The target was a YbjN domain-containing protein from Eggerthellaceae. Its site spanned a face of β-strands, the adjoining loops and a helix near the C-terminus. The binder was a helical miniprotein of 80 residues.

Target sequence: MPSRPKSANIGMAAETGERITMADANSQALDFERALEAHGLKFDRIDVAEGDKPLVALNFGGGDFSYNHVRIHVFFDMDGESAQVVTSPIVSVPADKTAAVLLAVNSANTRFRWVKFYIDDDNDLIAEADAIISEPTGGEVLTELVGRTASIIDDVYADFMRAVWA

Starting binder sequence: MNEYFREFLRENEGELDSLSISELFDRFMDFKNRLVRERGASAGEIAELIDDFLDFIFEQFTNPDSPLYKQNIEKLYRRR

Predicted starting complex, target first:
């Protein structure tokens, strides 16, 4: 019998404290995938190089969403204790539209918690959220955070499109 | 697919694999502005053109064989 417990298999938390704090990124990604499946959400586990952070992607859009397509990625830090929710570019912002888009970005950021919007160094408009996670709740936390991200983008998408395409 | 969007793709044929996301948006914005200025495209036609372009971009972001997909994944891993 490996790993010991004596008194009955229960041997518990004291020797499992490291296990709790050292849950790896892959086990957290799998927990998230299980939570997504339980909620009926489709996703792609992205093939990544050995040693890279696990990556799961989801697509939202259509139906009642104001947008046809938003792609959201979830990165799992290698220690398994945090994850990053980040979109593919919602749009790429031409230089002459930067001021108008930044006003819409600031408005969105003041209206909503949970998610930040920004124009990155490549001039891409990004939505991002971060979570501290642990077993057994990481998958549910991230499922909720991803859903909130999609919903918040839905609320502000028209403002971004108006700023970019006007 | 909108005929204007087919025209946009033809204008950029041969370069689509080498353009960054930002460069592609710049090209598209210029094309859109030329349609309005030079050919009197209606607001409805422009809205359809924008939808087609955004659909195209999304298709690239979900296609592992697209250079834009690869660019996006690489960028995500360069973040801090």
């Amino acid at each position: 019998m490996p790993s010991r417990p004596k008194s009955a298999n229960i041997g518990m938390a004291a020797e499992t404290g490291e296990r709790i704090t050292m849950a790896d990124a892959n086990s957290q990604a799998l927990d998230f995938e299980r939570a997504l499946e339980a909620h009926g959400l489709k996703f792609d586990r992205i093939d990544v190089a050995e040693g890279d952070k696990p990556l799961v992607a989801l697509n939202f859009g259509g139906g009642d969403f104001s947008y046809n397509h938003v792609r959201i990625h979830v990165f799992f830090d290698m220690d398994g204790e945090s994850a990053q929710v980040v979109t593919s570019p919602i749009v790429s912002v031409p230089a002459d539209k930067t001021a108008a888009v930044l006003l819409a970005v600031n408005s969105a950021n003041t209206r909503f918690r949970w998610v930040k919007f920004y124009i990155d160094d490549d001039n891409d408009l990004i939505a991002e959220a971060d979570a501290i996670i642990s077993e057994p709740t990481g998958g549910e936390v991230l499922t909720e955070l991803v859903g909130r991200t999609a919903s918040i983008i839905d609320d502000v998408y028209a403002d971004f499109m108006r700023a970019v395409w006007a | 697919m909108n005929e204007y969007f087919r025209e946009f793709l033809r204008e950029n044929e041969g370069e689509l694999d080498s353009l960054s996301i930002s460069e592609l948006f710049d090209r598209f914005m210029d094309f859109k502005n030329r349609l309005v200025r030079e050919r009197g495209a209606s607001a409805g036609e422009i809205a359809e053109l924008i939808d087609d372009f955004l659909d195209f971009i999304f298709e690239q972001f979900t296609n592992p064989d697209s250079p834009l997909y690869k660019q996006n994944i690489e960028k995500l891993y360069r973040r801090r």

All structures and binding effects described here were computed, and none was measured. Every replacement was made in the binder, and each trial was compared with the working design, the best one found up to that point.

## Trial 1

Aspartate 55 was changed to arginine, phenylalanine 61 to isoleucine and tyrosine 77 to phenylalanine. Asp55 had hydrogen-bonded to target His69, Phe61 had lain against target Ser88 and Pro89, and Tyr77 had bonded to the target's Lys53 backbone amid Val48, Asp52 and Phe75.

Afterward, predicted affinity was about the same, so the starting design stayed. Arg55 rested on His69, Ile61 only grazed Ser88, and Phe77 kept most of the packing without the hydrogen bond. That bond appeared dispensable, although new contacts elsewhere may have compensated.

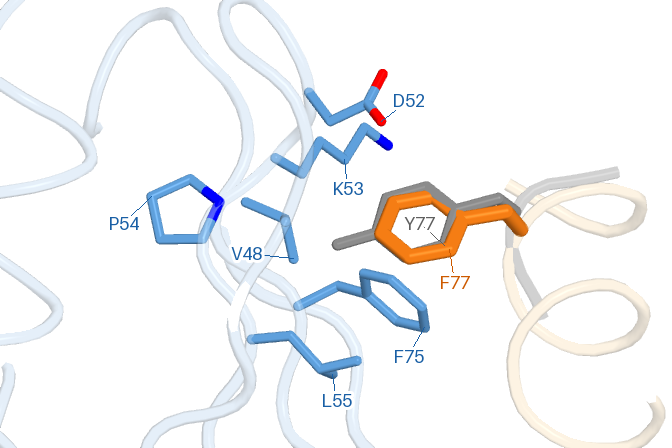
Tyrosine 77 to phenylalanine near target Val48, Lys53 and Phe75, with the old side chain gray, the new one orange and target residues blue. In every panel, a dashed line is a polar contact in that particular model; the text counts only contacts that most of the models share.

## Trial 2

Lysine 32 went to methionine, phenylalanine 61 to methionine and tyrosine 69 to isoleucine. Lys32 had leaned on target Trp165 and Phe61 on target Ser88 and Pro89, while Tyr69 had brushed target Ile46 and Arg71.

The predicted outcome was a large loss of affinity. The variant could not be placed reliably, leaving no contacts to explain why.

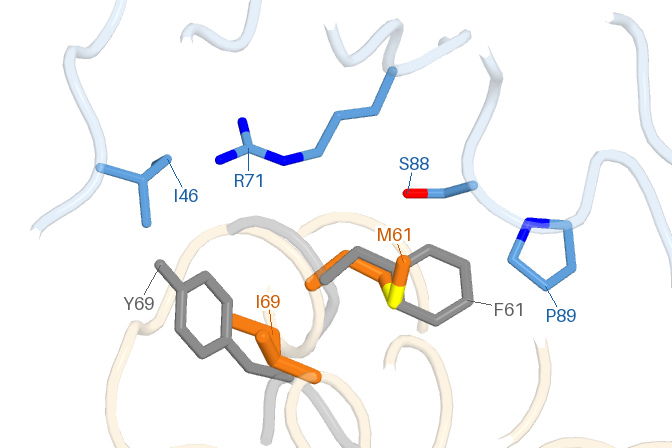
Phenylalanine 61 to methionine and tyrosine 69 to isoleucine, overlaid on the earlier pose near target Ile46, Arg71 and Pro89.

## Trial 3

Isoleucine 21 was changed to valine, threonine 62 to valine and arginine 79 to asparagine. Ile21 had skimmed target Pro89, Thr62 had rested on target Arg71, and Arg79 had engaged target Tyr118 and Glu128.

This gave a better predicted binder, which became the working design. The valines kept similar contacts. Asn79 disengaged, but the binder's Arg80 took over the salt bridge to Glu128 and packed against target Phe75 and Val86. This handover may have helped by combining charge pairing with nonpolar contact, though no replacement was tested alone.

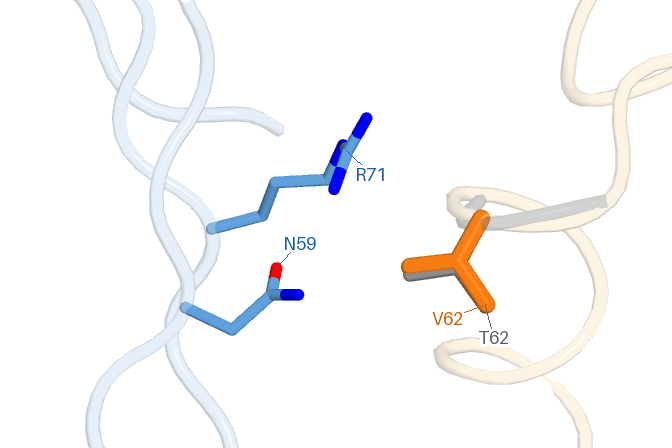
Threonine 62 to valine beside target Asn59 and Arg71.

## Trial 4

The replacements were aspartate 26 to glutamate, isoleucine 50 to leucine, phenylalanine 61 to asparagine and leucine 76 to lysine. On the target, Asp26 had grazed Pro94, Ile50 had met Trp165, Phe61 had covered Ser88 and Pro89, and Leu76 had sat on His73, Phe75 and Val86.

Predicted binding went down sharply, and no dependable pose emerged. Bringing a charged lysine onto the largely nonpolar strand surface was one plausible cause.

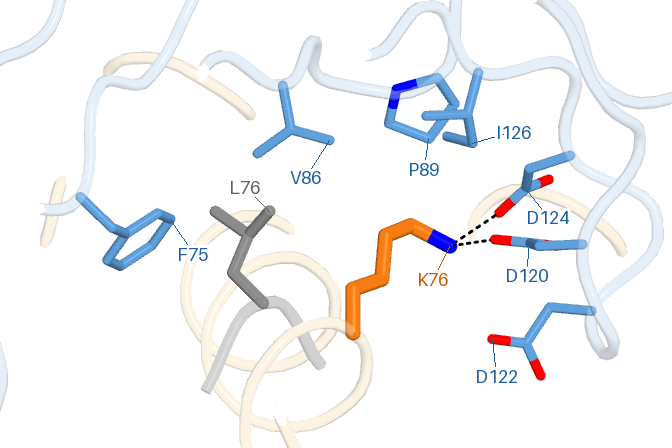
Leucine 76 to lysine, with target Phe75, Val86 and Asp120.

## Trial 5

Aspartate 26 went to alanine, isoleucine 50 to serine, asparagine 72 to lysine and arginine 80 to leucine. Asp26 and Ile50 had adjoined target Pro94 and Trp165, respectively. Asn72 had hydrogen-bonded to target Ser88, and Arg80 to target Tyr118 while pairing with Glu128.

The replacements greatly lowered predicted affinity. Ala26 and Ser50 made no lasting contact, and Leu80 lost the polar links. Lys72 reached target Asp120, Asp122 and Asp124, but the binder's Lys75 lost Asp120, suggesting that the new salt bridges partly displaced existing ones.

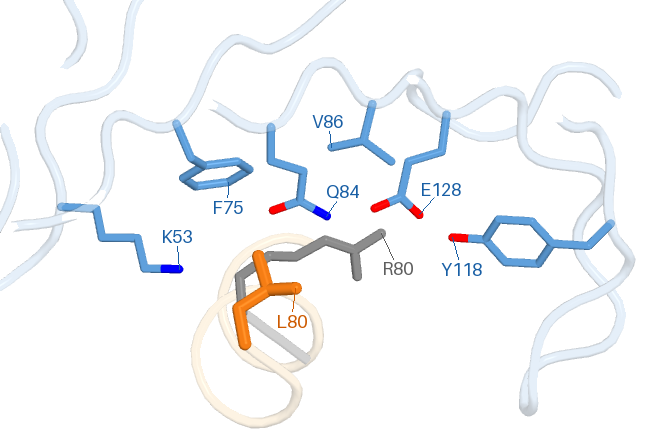
Arginine 80 to leucine near target Lys53, Tyr118 and Glu128.

## Trial 6

Leucine 54 was changed to glutamine, leucine 76 to asparagine and tyrosine 77 to valine. Leu54 had lightly touched the target's C-terminal helix, while Leu76 and Tyr77 had covered target Phe75 and its neighbors.

The variant was predicted to underperform the working design by far. Gln54 hydrogen-bonded to target Tyr157, but Asn76 retained only target Val86 and Val77 only Phe75. The added bond probably could not repay so much lost packing.

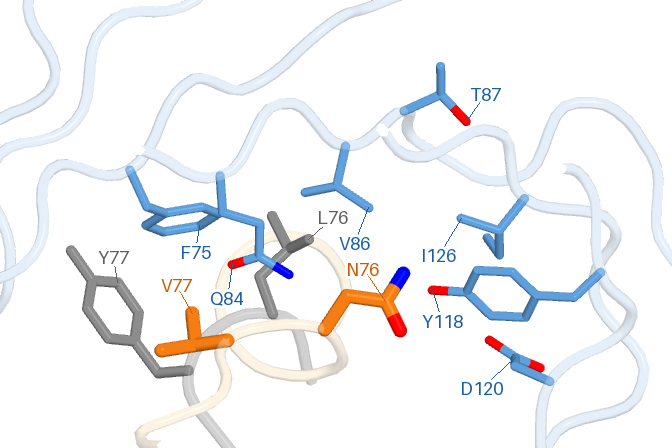
Leucine 76 to asparagine and tyrosine 77 to valine, with target Phe75, Gln84 and Val86.

## Trial 7

Phenylalanine 25 went to leucine, phenylalanine 28 to tyrosine and lysine 75 to isoleucine. Both phenylalanines had pressed on target Trp165, and Lys75 had formed salt bridges with target Asp120, Asp122 and Asp124.

After these replacements, predicted affinity was much lower. Leu25 and Tyr28 still reached Trp165, whereas Ile75 merely lay against Asp122. Leaving the acidic cluster without its positive partner seemed the likeliest cost.

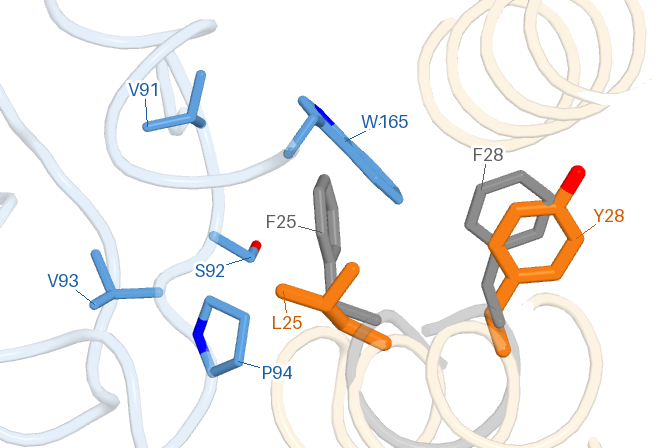
Phenylalanine 25 to leucine and phenylalanine 28 to tyrosine, near target Val91, Pro94 and Trp165.

## Trial 8

The replacements were tyrosine 69 to glutamate, lysine 75 to histidine, tyrosine 77 to phenylalanine and arginine 80 to glutamine. Tyr69 had skimmed target Ile46 and Tyr77 had packed around target Phe75. Lys75 had paired with the target's aspartates, and Arg80 with its Glu128.

The prediction was a heavy loss of affinity, with no trustworthy pose. Removing positive charges and adding a negative one probably suited this acidic region poorly.

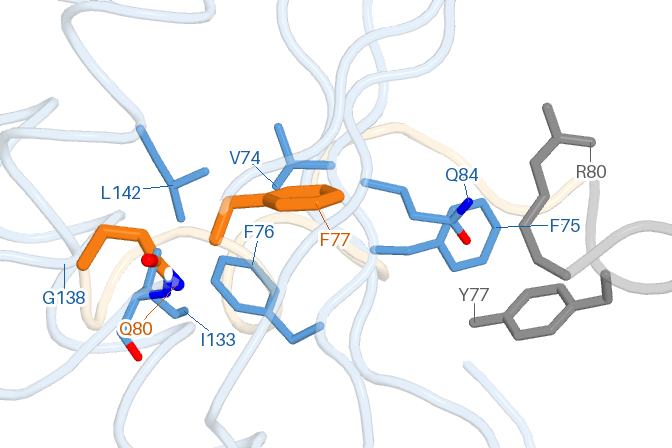
Tyrosine 77 to phenylalanine and arginine 80 to glutamine, overlaid on the earlier pose with target Phe75 and Gln84.

## Trial 9

Asparagine 12 went to glutamine, aspartate 26 to glutamine, phenylalanine 61 to leucine and tyrosine 69 to phenylalanine. Asn12 had no regular partner. Asp26 had grazed target Pro94, Phe61 had covered target Ser88 and Pro89, and Tyr69 had brushed target Ile46.

The result was little change in predicted binding, and the working design stayed. Gln26 packed on Pro94 and bonded to the target's Ala95 backbone, Phe69 settled on Ile46, and Leu61 made only light contact. Gains and losses may have canceled.

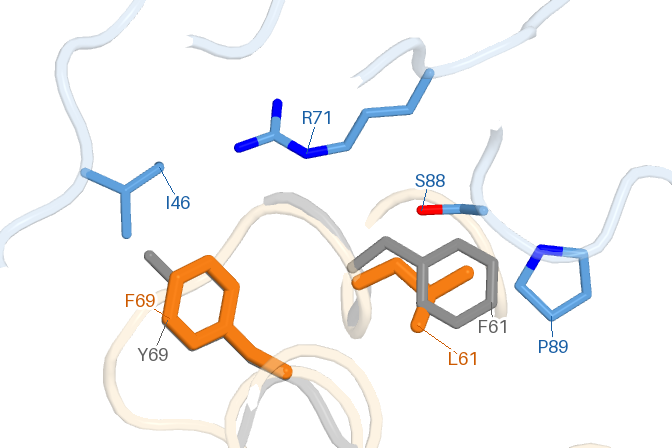
Phenylalanine 61 to leucine and tyrosine 69 to phenylalanine, with target Ile46, Ser88 and Pro89.

## Trial 10

Tyrosine 69 was changed to methionine, leucine 76 to serine and arginine 80 to methionine. Tyr69 had bordered target Ile46, Leu76 and Arg80 had shared target Phe75 and Val86, and Arg80 had also held Tyr118 and Glu128.

Predicted binding fell steeply. Met69 packed on Ile46, but Ser76 kept only Phe75 and Met80 just grazed target Gln84. Serine was probably too small to cover the strands, and methionine could not form a salt bridge.

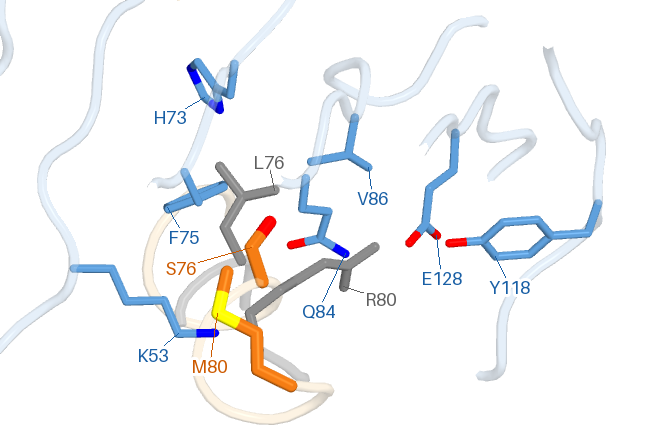
Arginine 80 to methionine and leucine 76 to serine, near target Phe75, Val86 and Glu128.

## Trial 11

Phenylalanine 53 went to tryptophan, lysine 75 to leucine, tyrosine 77 to phenylalanine and arginine 80 to asparagine. Phe53 had met target Trp165 and Tyr77 the target's Lys53 loop, while Lys75 and Arg80 had paired with target carboxylates.

These replacements lowered predicted affinity severely and left the pose uncertain. As in trial 8, the loss of both positive charges was a reasonable suspect.

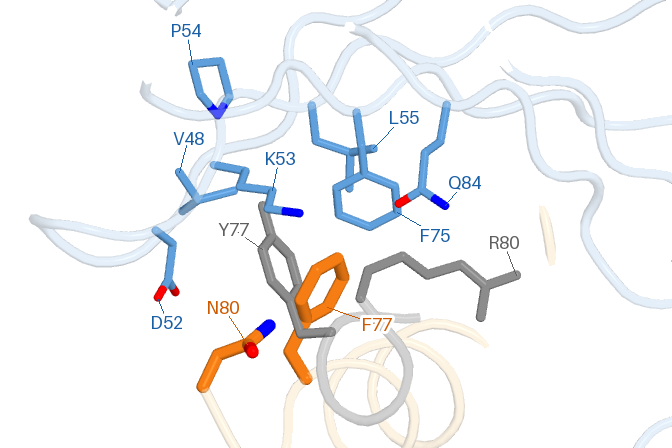
Tyrosine 77 to phenylalanine and arginine 80 to asparagine, overlaid on the earlier pose near target Lys53, Phe75 and Gln84.

## Trial 12

The replacements were aspartate 26 to glutamine, phenylalanine 28 to methionine, methionine 29 to alanine and phenylalanine 61 to leucine. On the target, Asp26 had skimmed Pro94, Phe28 had met Trp165, Met29 had spanned Pro94, Val164 and Trp165, and Phe61 had covered Ser88 and Pro89.

The variant was predicted to outperform the working design and replaced it. Gln26 and Leu61 behaved as in trial 9, Met28 kept Trp165, and Ala29 kept only Pro94. The binder's Ser22 gained a hydrogen bond to the target's Asp122 backbone, and its Leu54 packed on target Met161. Trimming positions 28 and 29 may have let the helices seat better, though trial 9 also differed at positions 12 and 69.

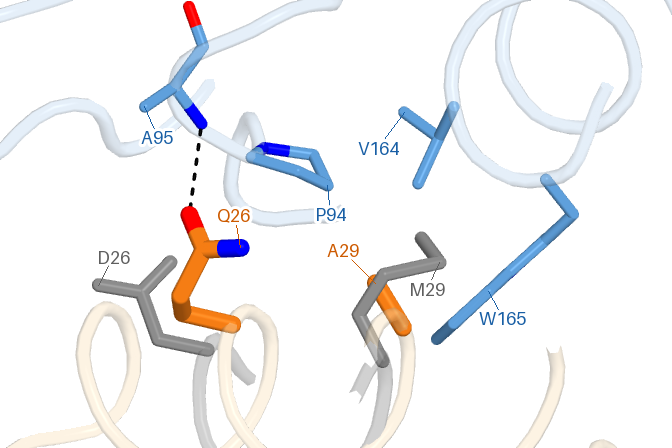
Methionine 29 to alanine and aspartate 26 to glutamine, with target Pro94, Ala95 and Trp165.

## Trial 13

Phenylalanine 25 went to isoleucine, phenylalanine 58 to asparagine, valine 62 to glutamine and leucine 76 to serine. Their target partners had included Val91 and Trp165 for Phe25, Asn59 and His69 for Phe58, Arg71 for Val62, and Phe75 for Leu76.

Afterward, predicted affinity was far lower, and no convincing pose was found. Nonpolar packing had probably been weakened in too many places at once.

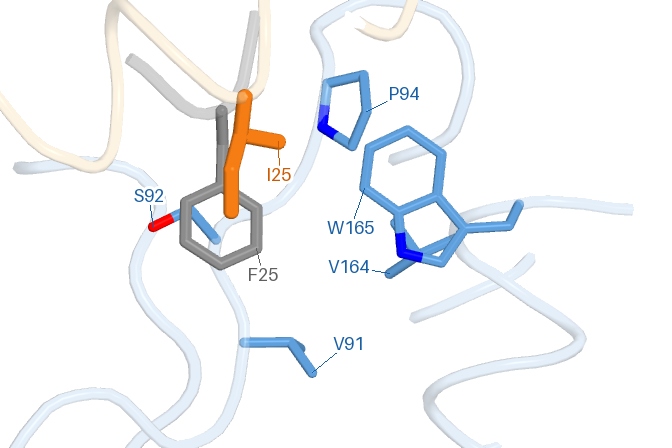
Phenylalanine 25 to isoleucine near target Val91, Val164 and Trp165.

## Trial 14

Leucine 54 was changed to serine, tyrosine 77 to tryptophan and arginine 80 to tryptophan. Leu54 had rested on target Met161, Tyr77 had bonded to the target's Lys53 backbone, and Arg80 had linked target Tyr118 and Glu128.

The predicted outcome was a loss of affinity. Ser54 scarcely reached Met161, and the tryptophans kept much of the packing but none of those polar links. Bulk apparently made an incomplete substitute.

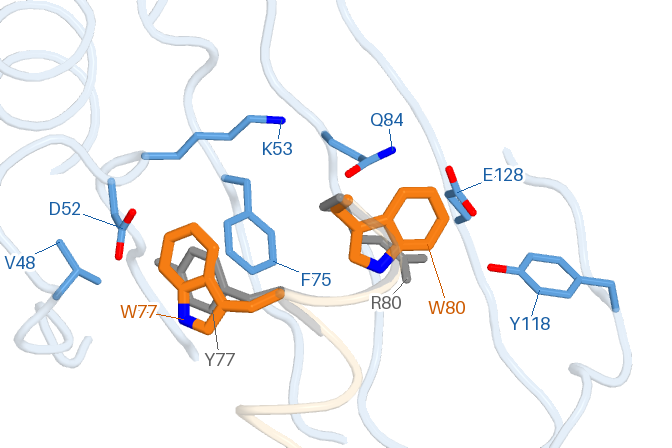
Tyrosine 77 to tryptophan and arginine 80 to tryptophan, with target Lys53, Phe75 and Glu128.

## Trial 15

Lysine 32 went to isoleucine, isoleucine 50 to valine, phenylalanine 58 to leucine and tyrosine 77 to alanine. Lys32 had bonded to the backbone of target Trp165, against which Ile50 had packed. Phe58 had covered target Asn59 and His69, and Tyr77 had nestled among target Val48, Leu55 and Phe75.

This made a much worse predicted binder. Ile32 and Val50 both touched Trp165 and Leu58 kept His69, but Ala77 only brushed Phe75. The space vacated by the tyrosine ring was probably the main liability.

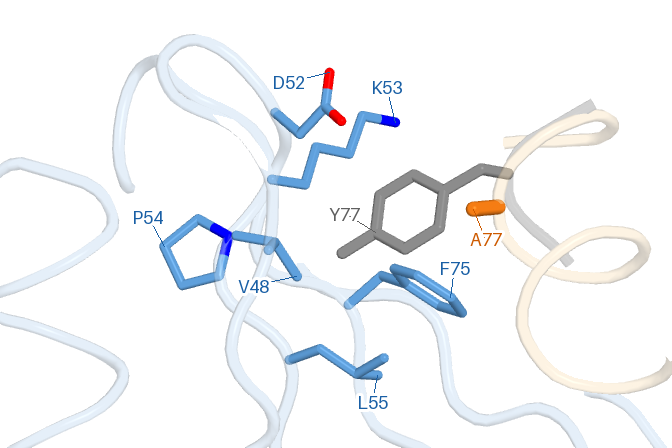
Tyrosine 77 to alanine near target Val48, Leu55 and Phe75.

## Trial 16

The replacements were leucine 54 to serine, leucine 61 to lysine and tyrosine 69 to phenylalanine. Leu54 had packed on target Met161, Leu61 had skimmed target Arg71 and Pro89, and Tyr69 had grazed target Ile46.

Predicted binding went down. Phe69 packed on Ile46, but Ser54 made only faint contact and Lys61 none that persisted. Hydrogen bonds gained elsewhere, including to target Asn68, seemingly did not offset the reduced nonpolar contact.

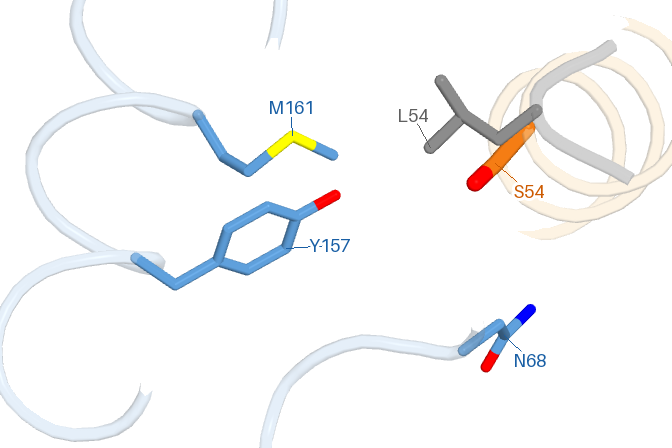
Leucine 54 to serine, with target Asn68, Tyr157 and Met161.

## Trial 17

Phenylalanine 53 went to proline, aspartate 55 to glutamate, phenylalanine 58 to glutamine and tyrosine 77 to phenylalanine. Phe53 had met target Trp165, Asp55 and Phe58 had engaged target His69, and Tyr77 had bonded to the target's Lys53 backbone.

The replacements markedly lowered predicted affinity. Pro53 left Trp165, and Glu55 and Phe77 lost their hydrogen bonds, although Gln58 gained one to target Tyr157. Proline, lacking a backbone NH, may also have distorted the binder's third helix.

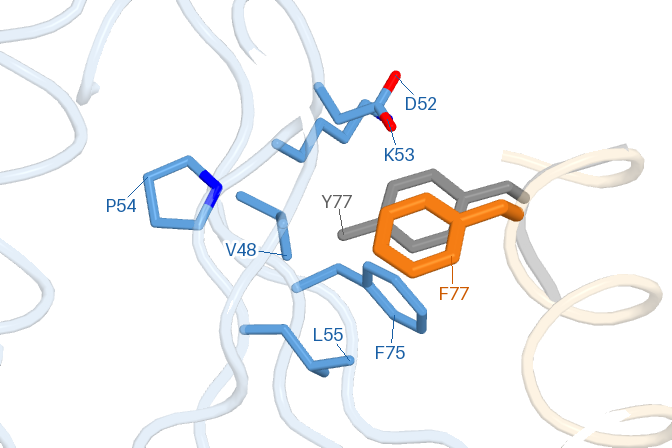
Tyrosine 77 to phenylalanine near target Val48, Lys53 and Phe75.

## What the predictions favored

The best design came from trial 12. It carried Val21, Val62 and Asn79 from trial 3, together with Gln26, Met28, Ala29 and Leu61, and its modelled interface was confident.

Final binder sequence: MNEYFREFLRENEGELDSLSVSELFQRMADFKNRLVRERGASAGEIAELIDDFLDFIFEQLVNPDSPLYKQNIEKLYRNR

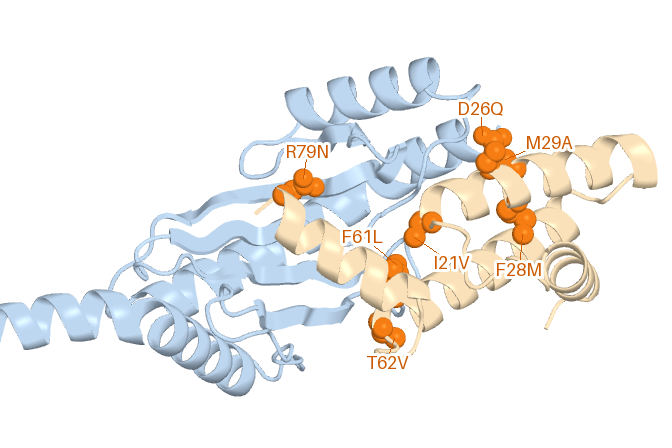
The whole final complex, with the target pale blue, the binder pale orange and side chains that differ from the start as orange spheres.

Because replacements came in groups, individual preferences remained inferences. The predictions favored nonpolar side chains around target Trp165 and Met161, supplied by binder Phe25, Met28, Ile50, Phe53 and Leu54, with Phe58 on target His69. Around target Phe75, they favored leucine at binder position 76 and an aromatic ring at 77. The target's acidic residues called for positive partners: binder Lys75 for Asp120, Asp122 and Asp124, and Arg80 for Glu128.

Binder positions 21, 26, 28, 29, 61, 62 and 79 allowed some change. The changes to avoid were neutralizing Lys75 or Arg80, putting small or polar residues at 54, 58 or 76, removing the ring at 77, and placing proline within a helix. New hydrogen bonds generally did not restore predicted affinity once that packing had been lost.